The target is the periplasmic pH-dependent serine endoprotease DegQ from Delftia acidovorans.

Target sequence: MGIGFAIPVSTARLVLDGIVKDGQVTRGWIGAEPNELSPELAETFGVKASEGVIITGVLQDGPAAQAGLRPGDVITKVGDKAISNVSELLSTVASLKPGVETKFALLRGDTPTEITITPGKRPNTPRRAPQR

Starting nanobody, numbered sequentially along the chain: EVQLQASGGGFVQPGGSLRLSCAASGATFDYGGIGWFRQAPGKEREFVSAISLQNDEIHYYADSVKGRFTISRDNSKNTVYLQMNSLRAEDTATYYCAWALVYYDPSKYKYWGQGTQVTVSS

Predicted structure:
Amino acid sequence: MGIGFAIPVSTARLVLDGIVKDGQVTRGWIGAEPNELSPELAETFGVKASEGVIITGVLQDGPAAQAGLRPGDVITKVGDKAISNVSELLSTVASLKPGVETKFALLRGDTPTEITITPGKRPNTPRRAPQR
Amino acid sequence: EVQLQASGGGFVQPGGSLRLSCAASGATFDYGGIGWFRQAPGKEREFVSAISLQNDEIHYYADSVKGRFTISRDNSKNTVYLQMNSLRAEDTATYYCAWALVYYDPSKYKYWGQGTQVTVSS
């Protein structure tokens, strides 16, 4: 499954607002690869969830990994915000303050689990391929 | 048919560096991940490193190579690289690249390429 996803307008606005207020972008980051939950991915990862965002990768030693997030986990809530798609997850995580613990509700297989993730700032990474 | 091609092996002295390449042809991979594996004579093939094809910030390293090897990919998404620094005799092996949807699990890899030999010897 190839994934190209567009950044929603609301996510772009959050980034612009951060620049104006702080003189630089302050965005939360957890080092996880989200995907829309499809029947195919649910079967592949052995999950029974029908709603939420499945995590298909977790950066070794990043905030999500340190908190115990695992590939196959299905995120259903971040703080007070219910999460039903990738755009919601990305925008909600980006709005989190780095260094401040946040509760994530998730399903691990059939088991509801809560973990606490301390978001970081996006690391300075090698040049990425152009988007789109 | 998807084809993977590992290249860039050679002879190098301990402490040296090599850069391996894994090129995909026959299809464009936009999901899953590419993993590097190695096999020394008489040993089982072992996982070395993997990178997400969807988000190159997501990568994994075996403990034995962490801090010495760096996995990356180019803008075209057709080539994945393994930069191997501070090479040791124990890194001597045939190196292979492969693709998996569940790329964090070494047992789930498919579409294996032919290997490239890396020999670290004084």

All structures and effects on binding described here are computed, so they are plausible estimates rather than measurements.

## Candidate 1

His59Tyr + Leu101Ile is expected to enhance affinity over the starting design and becomes the reference. In CDR2, the larger tyrosine keeps histidine's contact with target Leu59 and also reaches target Arg127. In CDR3, isoleucine rests against target Thr44, as leucine did. The binder also shifts, and neither swap can be credited alone.

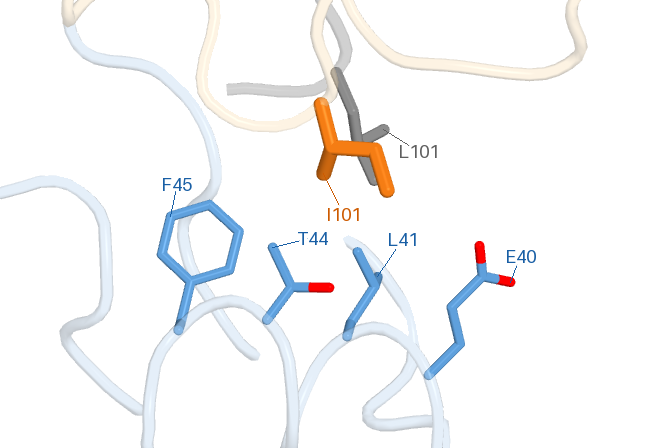
Leu101Ile, with the old side chain gray, the new one orange, and target Glu40, Leu41, Thr44 and Phe45 blue. Throughout, dashed lines are the polar contacts of just the one model drawn; a bond that most other predictions lack is treated as absent in the text.

## Candidate 2

Ser52Val + Tyr104Trp is predicted to be very harmful, leaving no reliable binding arrangement. Valine lacks the hydroxyl through which CDR2's Ser52 hydrogen-bonds to target Glu33, and tryptophan may be too bulky where CDR3's Tyr104 meets target Pro71.

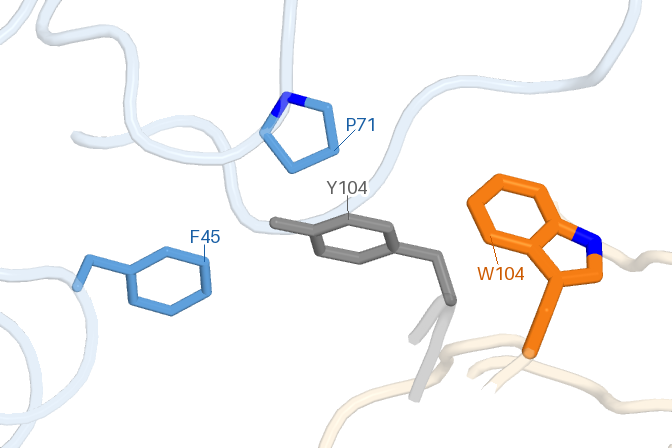
Tyr104Trp overlaid on the reference pose, beside target Phe45 and Pro71.

## Candidate 3

With Tyr59His + Tyr103Phe, the modelled interaction gets weaker. The binder moves, and histidine keeps target Leu59 but loses Arg127. Phenylalanine cannot make the hydrogen bond from CDR3's Tyr103 to target Glu33, and only grazes that residue, Thr56 and Gly57.

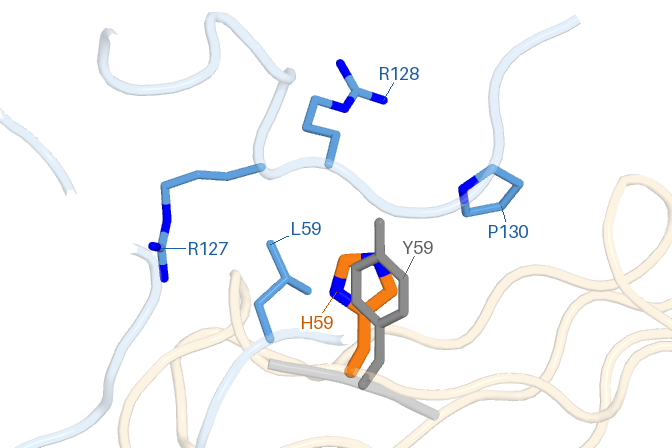
Tyr59His with target Leu59, Arg127, Arg128 and Pro130.

## Candidate 4

Tyr31Ile + Asp56Ala improves predicted binding and becomes the reference. In CDR1, tyrosine only brushes target Glu40 and Leu41, whereas isoleucine settles against Leu41 in a hydrophobic pairing. In CDR2, an aspartate with no steady partner gives way to an alanine that skims target Arg128. The closer packing may explain the gain, though the swaps are not tested separately.

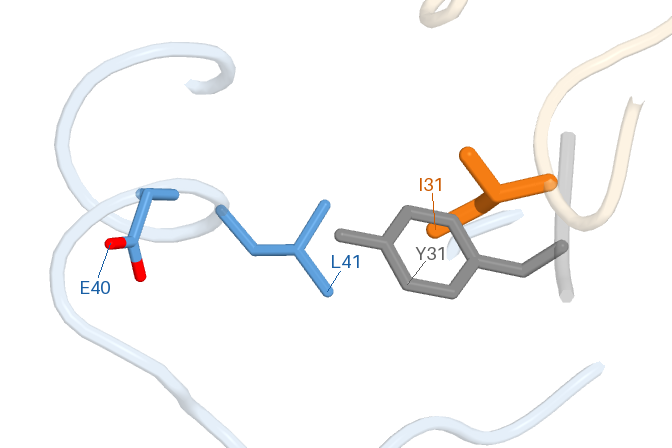
Tyr31Ile beside target Glu40 and Leu41.

## Candidate 5

Gln54Tyr + Tyr103Lys is expected to reduce affinity sharply, and the binder cannot be placed with confidence. In the reference, CDR2's Gln54 lies against target Glu33 and hydrogen-bonds to target Asn35 and the Pro34 backbone. A tyrosine ring probably cannot reproduce that geometry. Lysine complements the charge of target Glu33 but may not replace the hydrogen bond from binder Tyr103.

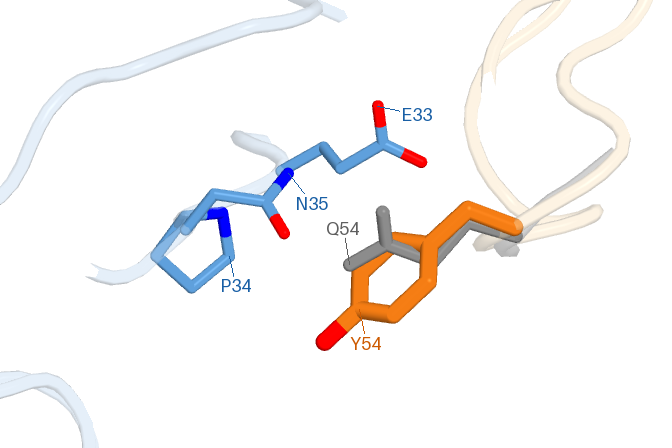
Gln54Tyr overlaid on the reference pose, with target Glu33, Pro34 and Asn35.

## Candidate 6

Predicted binding falls steeply with Asn55His + Tyr59Val + Tyr103Val, and no dependable complex emerges. In the reference, binder Tyr103 and the Asn55 backbone hydrogen-bond to target Glu33, while binder Tyr59 leans on target Leu59. Short valines probably cannot reach as the tyrosines do.

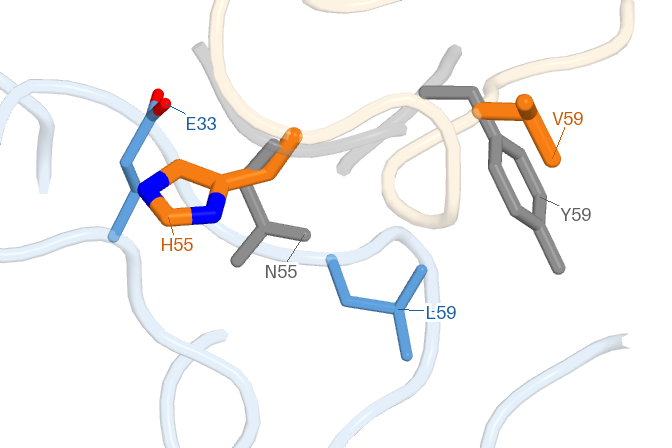
Tyr59Val and Asn55His near target Glu33 and Leu59.

## Candidate 7

Ser52Gly + Gln54Asp + Ala56Trp is expected to hurt badly. Glycine loses the hydrogen bond to target Glu33. Aspartate gives up glutamine's hydrogen bonds and puts a negative charge beside that same glutamate, which likely repels it. Tryptophan gains packing against target Glu33, Pro34 and Leu90, and binder Tyr103 against Glu33, apparently without compensating.

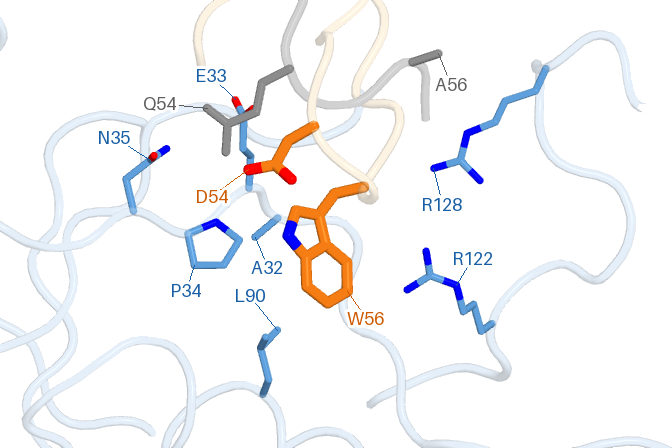
Gln54Asp and Ala56Trp among target residues including Glu33, Pro34, Asn35 and Leu90.

## Candidate 8

Ile58Val reduces predicted binding. This CDR2 isoleucine covers target Gly31, Ala32, Gly57, Val58 and Leu59, while valine, one carbon smaller, retains only Gly57 and Val58. The binder shifts and its Ile101 gains target Phe45, but the underfilled patch seems to matter more.

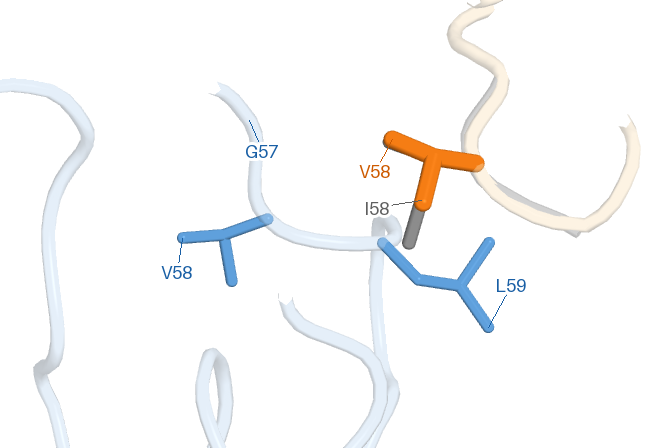
Ile58Val with target Gly57, Val58 and Leu59, the old binder overlaid on the new pose.

## Candidate 9

Tyr59Thr + Ile101Tyr + Val102Tyr makes the modelled interaction far weaker, with no trustworthy placement. Binder Ile101 and Val102 normally meet Thr44 and Phe45 on a target helix, where tyrosines may be too large. Threonine also removes the ring that rests on target Leu59.

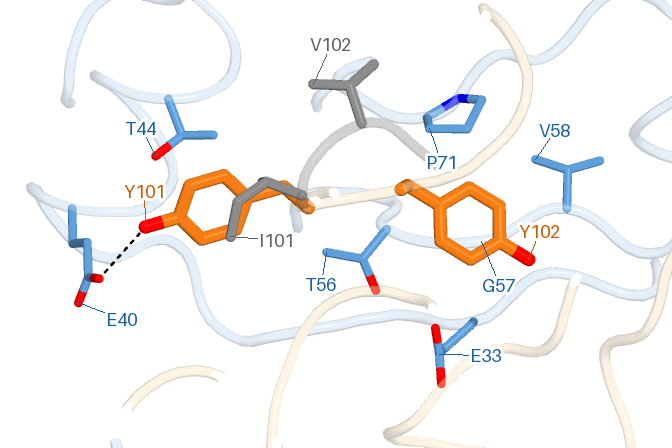
Ile101Tyr and Val102Tyr with target residues including Glu40, Thr44 and Pro71.

## Candidate 10

Tyr103Gln alone is predicted to be very harmful, and the binding geometry becomes uncertain. Glutamine can donate hydrogen bonds, so polarity appears insufficient here. Tyrosine's rigid ring probably holds its hydroxyl at the distance needed to bond with target Glu33.

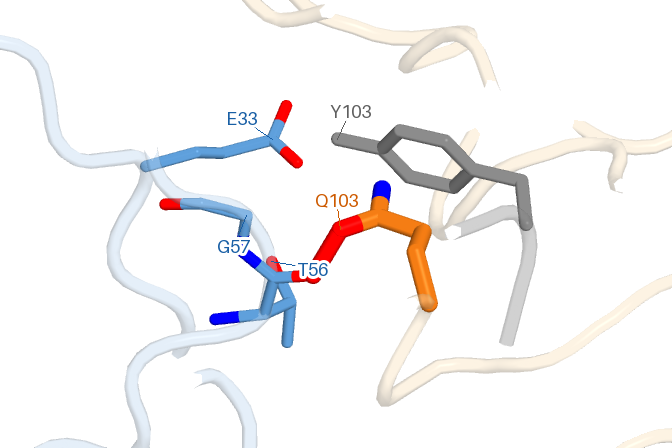
Tyr103Gln near target Glu33, Thr56 and Gly57.

## Candidate 11

Gln54Met + Glu57Ser + Ile58Gln is expected to reduce affinity greatly, and yields no reliable complex. Methionine cannot keep glutamine's hydrogen bonds, serine forfeits the salt bridge to target Arg122, and glutamine brings a polar group to the nonpolar patch around target Val58. Any of these could contribute.

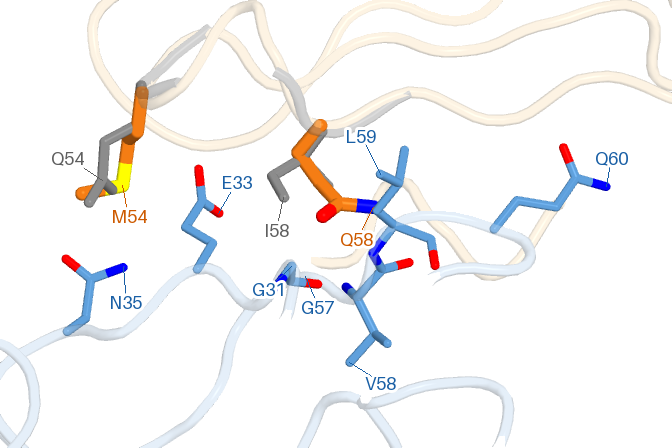
Ile58Gln and Gln54Met overlaid on the reference pose, near target Glu33, Asn35, Val58 and Leu59.

## Candidate 12

With Ile58Phe + Tyr59His, predicted binding is much reduced. Phenylalanine keeps isoleucine's partners and adds target Glu33, while histidine leaves target Leu59 and only brushes Gln60. As the binder shifts, its Tyr60 gains target Gln60 and its Gln54 loses the bond to the target's Pro34 backbone. The bulkier ring may displace its neighbours.

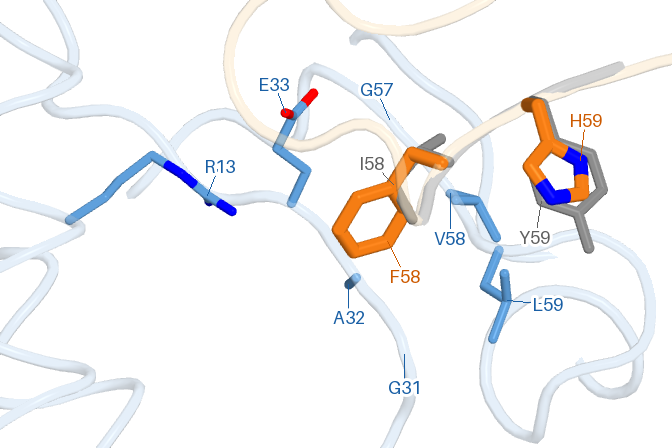
Ile58Phe and Tyr59His near target Ala32, Glu33, Val58 and Leu59, the old binder overlaid on the new pose.

## Candidate 13

Gln54Asn + Glu57Asp + Ile58Tyr is expected to hurt severely, leaving the binder's position unresolved. Asparagine and aspartate preserve the chemistry but may fall short of target Asn35 and Arg122. Tyrosine may crowd the patch that isoleucine fills.

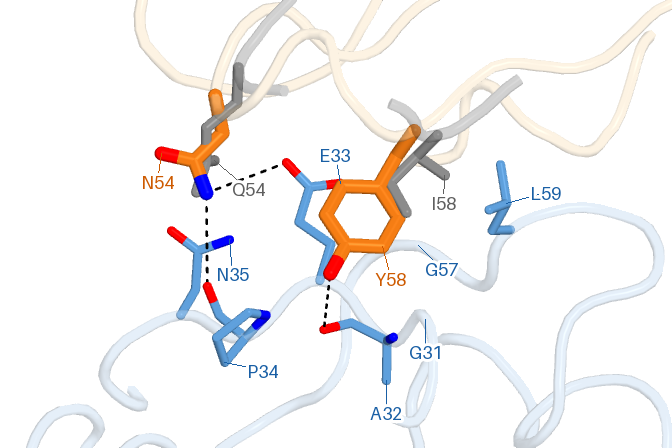
Ile58Tyr and Gln54Asn with target residues including Ala32, Glu33, Asn35 and Gly57.

## Candidate 14

The modelled interaction weakens with Ala56Pro + Tyr59His + Tyr103Phe. Proline finds no lasting partner, histidine still meets target Leu59, and phenylalanine again loses the hydrogen bond to target Glu33. Binder Asn55 gains a bond to that glutamate, but binder Gln54 and Glu57 lose their links to the target's Pro34 backbone and Arg122, suggesting a disturbed CDR2.

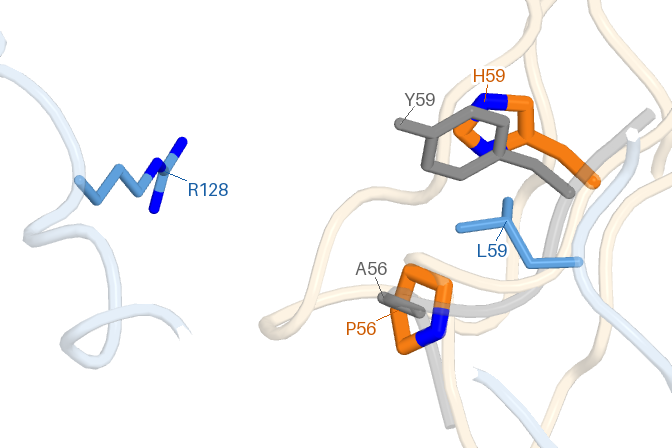
Tyr59His and Ala56Pro beside target Leu59 and Arg128.

## Candidate 15

Ile31Ala + Ile58Ser + Tyr104Leu is predicted to be very harmful, with no convincing docked arrangement. Each swap shrinks a packing side chain, probably loosening the hold on target Leu41, the patch around target Val58, and target Phe45 and Pro71, respectively.

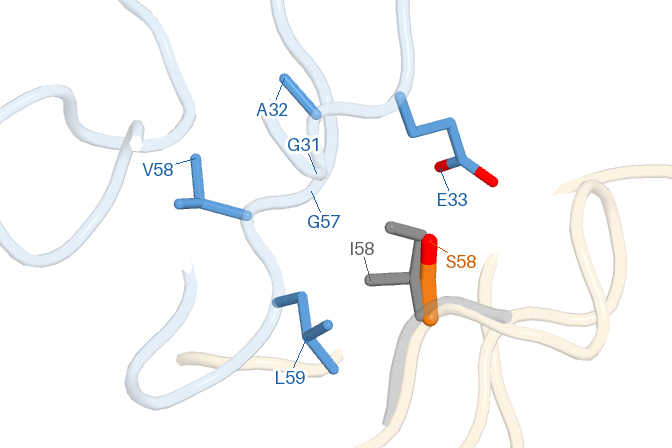
Ile58Ser overlaid on the reference pose, near target Gly31, Ala32, Gly57, Val58 and Leu59.

## Candidate 16

Tyr59Leu + Val102Ile + Tyr104His is expected to help and becomes the reference. The longer isoleucine keeps target Phe45 and adds Thr44, while histidine keeps target Pro71 but loses Phe45. Leucine only skims target Leu59 and Gln60, and binder Gln54 loses its bond to the target's Pro34 backbone. These mixed changes do not clearly explain the gain.

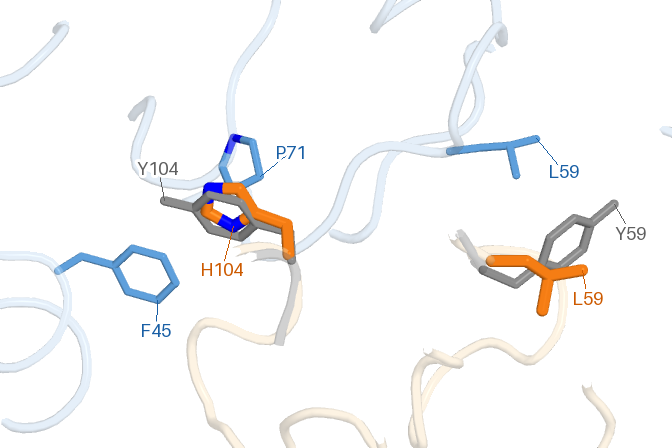
Tyr59Leu and Tyr104His with target Phe45, Leu59 and Pro71.

## Candidate 17

Leu59Tyr makes the modelled interaction stronger and is kept. The binder shifts, and tyrosine restores full contact with target Leu59, plausibly through its broad ring. This suggests that the previous gain comes from one or both CDR3 swaps rather than from leucine.

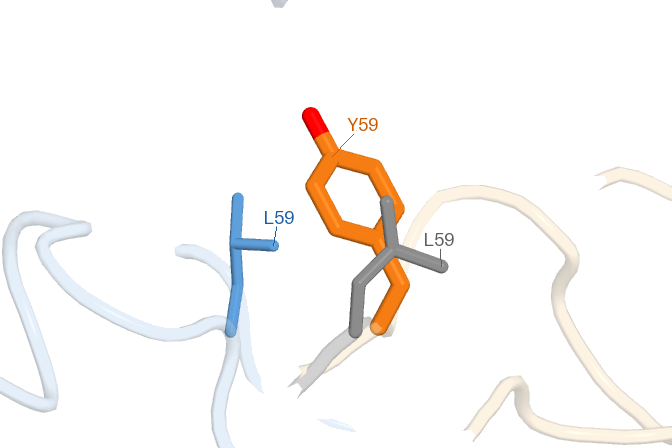
Leu59Tyr beside target Leu59.

## What the predictions favor

Candidate 17 is the best design overall, with predicted binding far better than at the start. It carries Tyr31Ile + Asp56Ala + His59Tyr + Leu101Ile + Val102Ile + Tyr104His.

Final sequence: EVQLQASGGGFVQPGGSLRLSCAASGATFDIGGIGWFRQAPGKEREFVSAISLQNAEIYYYADSVKGRFTISRDNSKNTVYLQMNSLRAEDTATYYCAWAIIYHDPSKYKYWGQGTQVTVSS

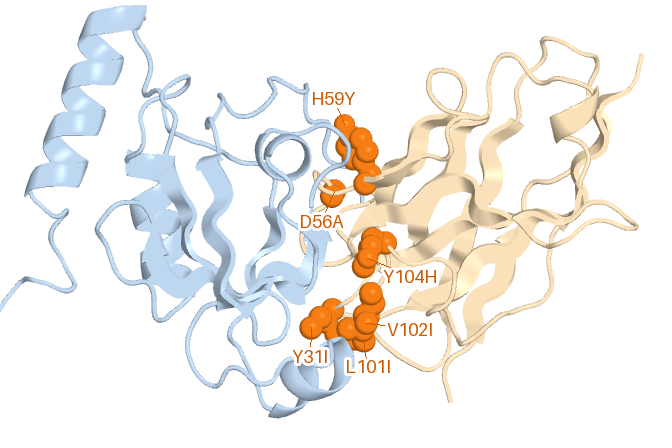
The final complex, with the target pale blue, the binder pale orange and side chains that differ from the start as orange spheres.

The predictions favor well-placed hydrogen-bond donors along the target strand bearing Glu33 and Asn35, supplied by binder Ser52, Gln54 and Tyr103. They also favor binder Ile58 over the nonpolar patch around target Val58, and binder Tyr59 against target Leu59. Single swaps support the choices at 58, 59 and 103, while those at 52 and 54 rest on combined swaps.

At the target helix, the favored design sets isoleucines 31, 101 and 102 against target Leu41, Thr44 and Phe45, with binder His104 on nearby target Pro71. Binder Glu57 forms a salt bridge with target Arg122. The framework, never varied, adds hydrogen bonds from Tyr60 and Tyr61 to target Val58 and Gln60, and a salt bridge from Lys66 to target Asp61.

The predictions argue against shortening binder Ile58 or replacing Tyr103. Less directly, they discourage negative charge beside target Glu33, shorter side chains at binder 54 and 57, polar residues at 58, and bulky aromatics at 58, 101 and 102.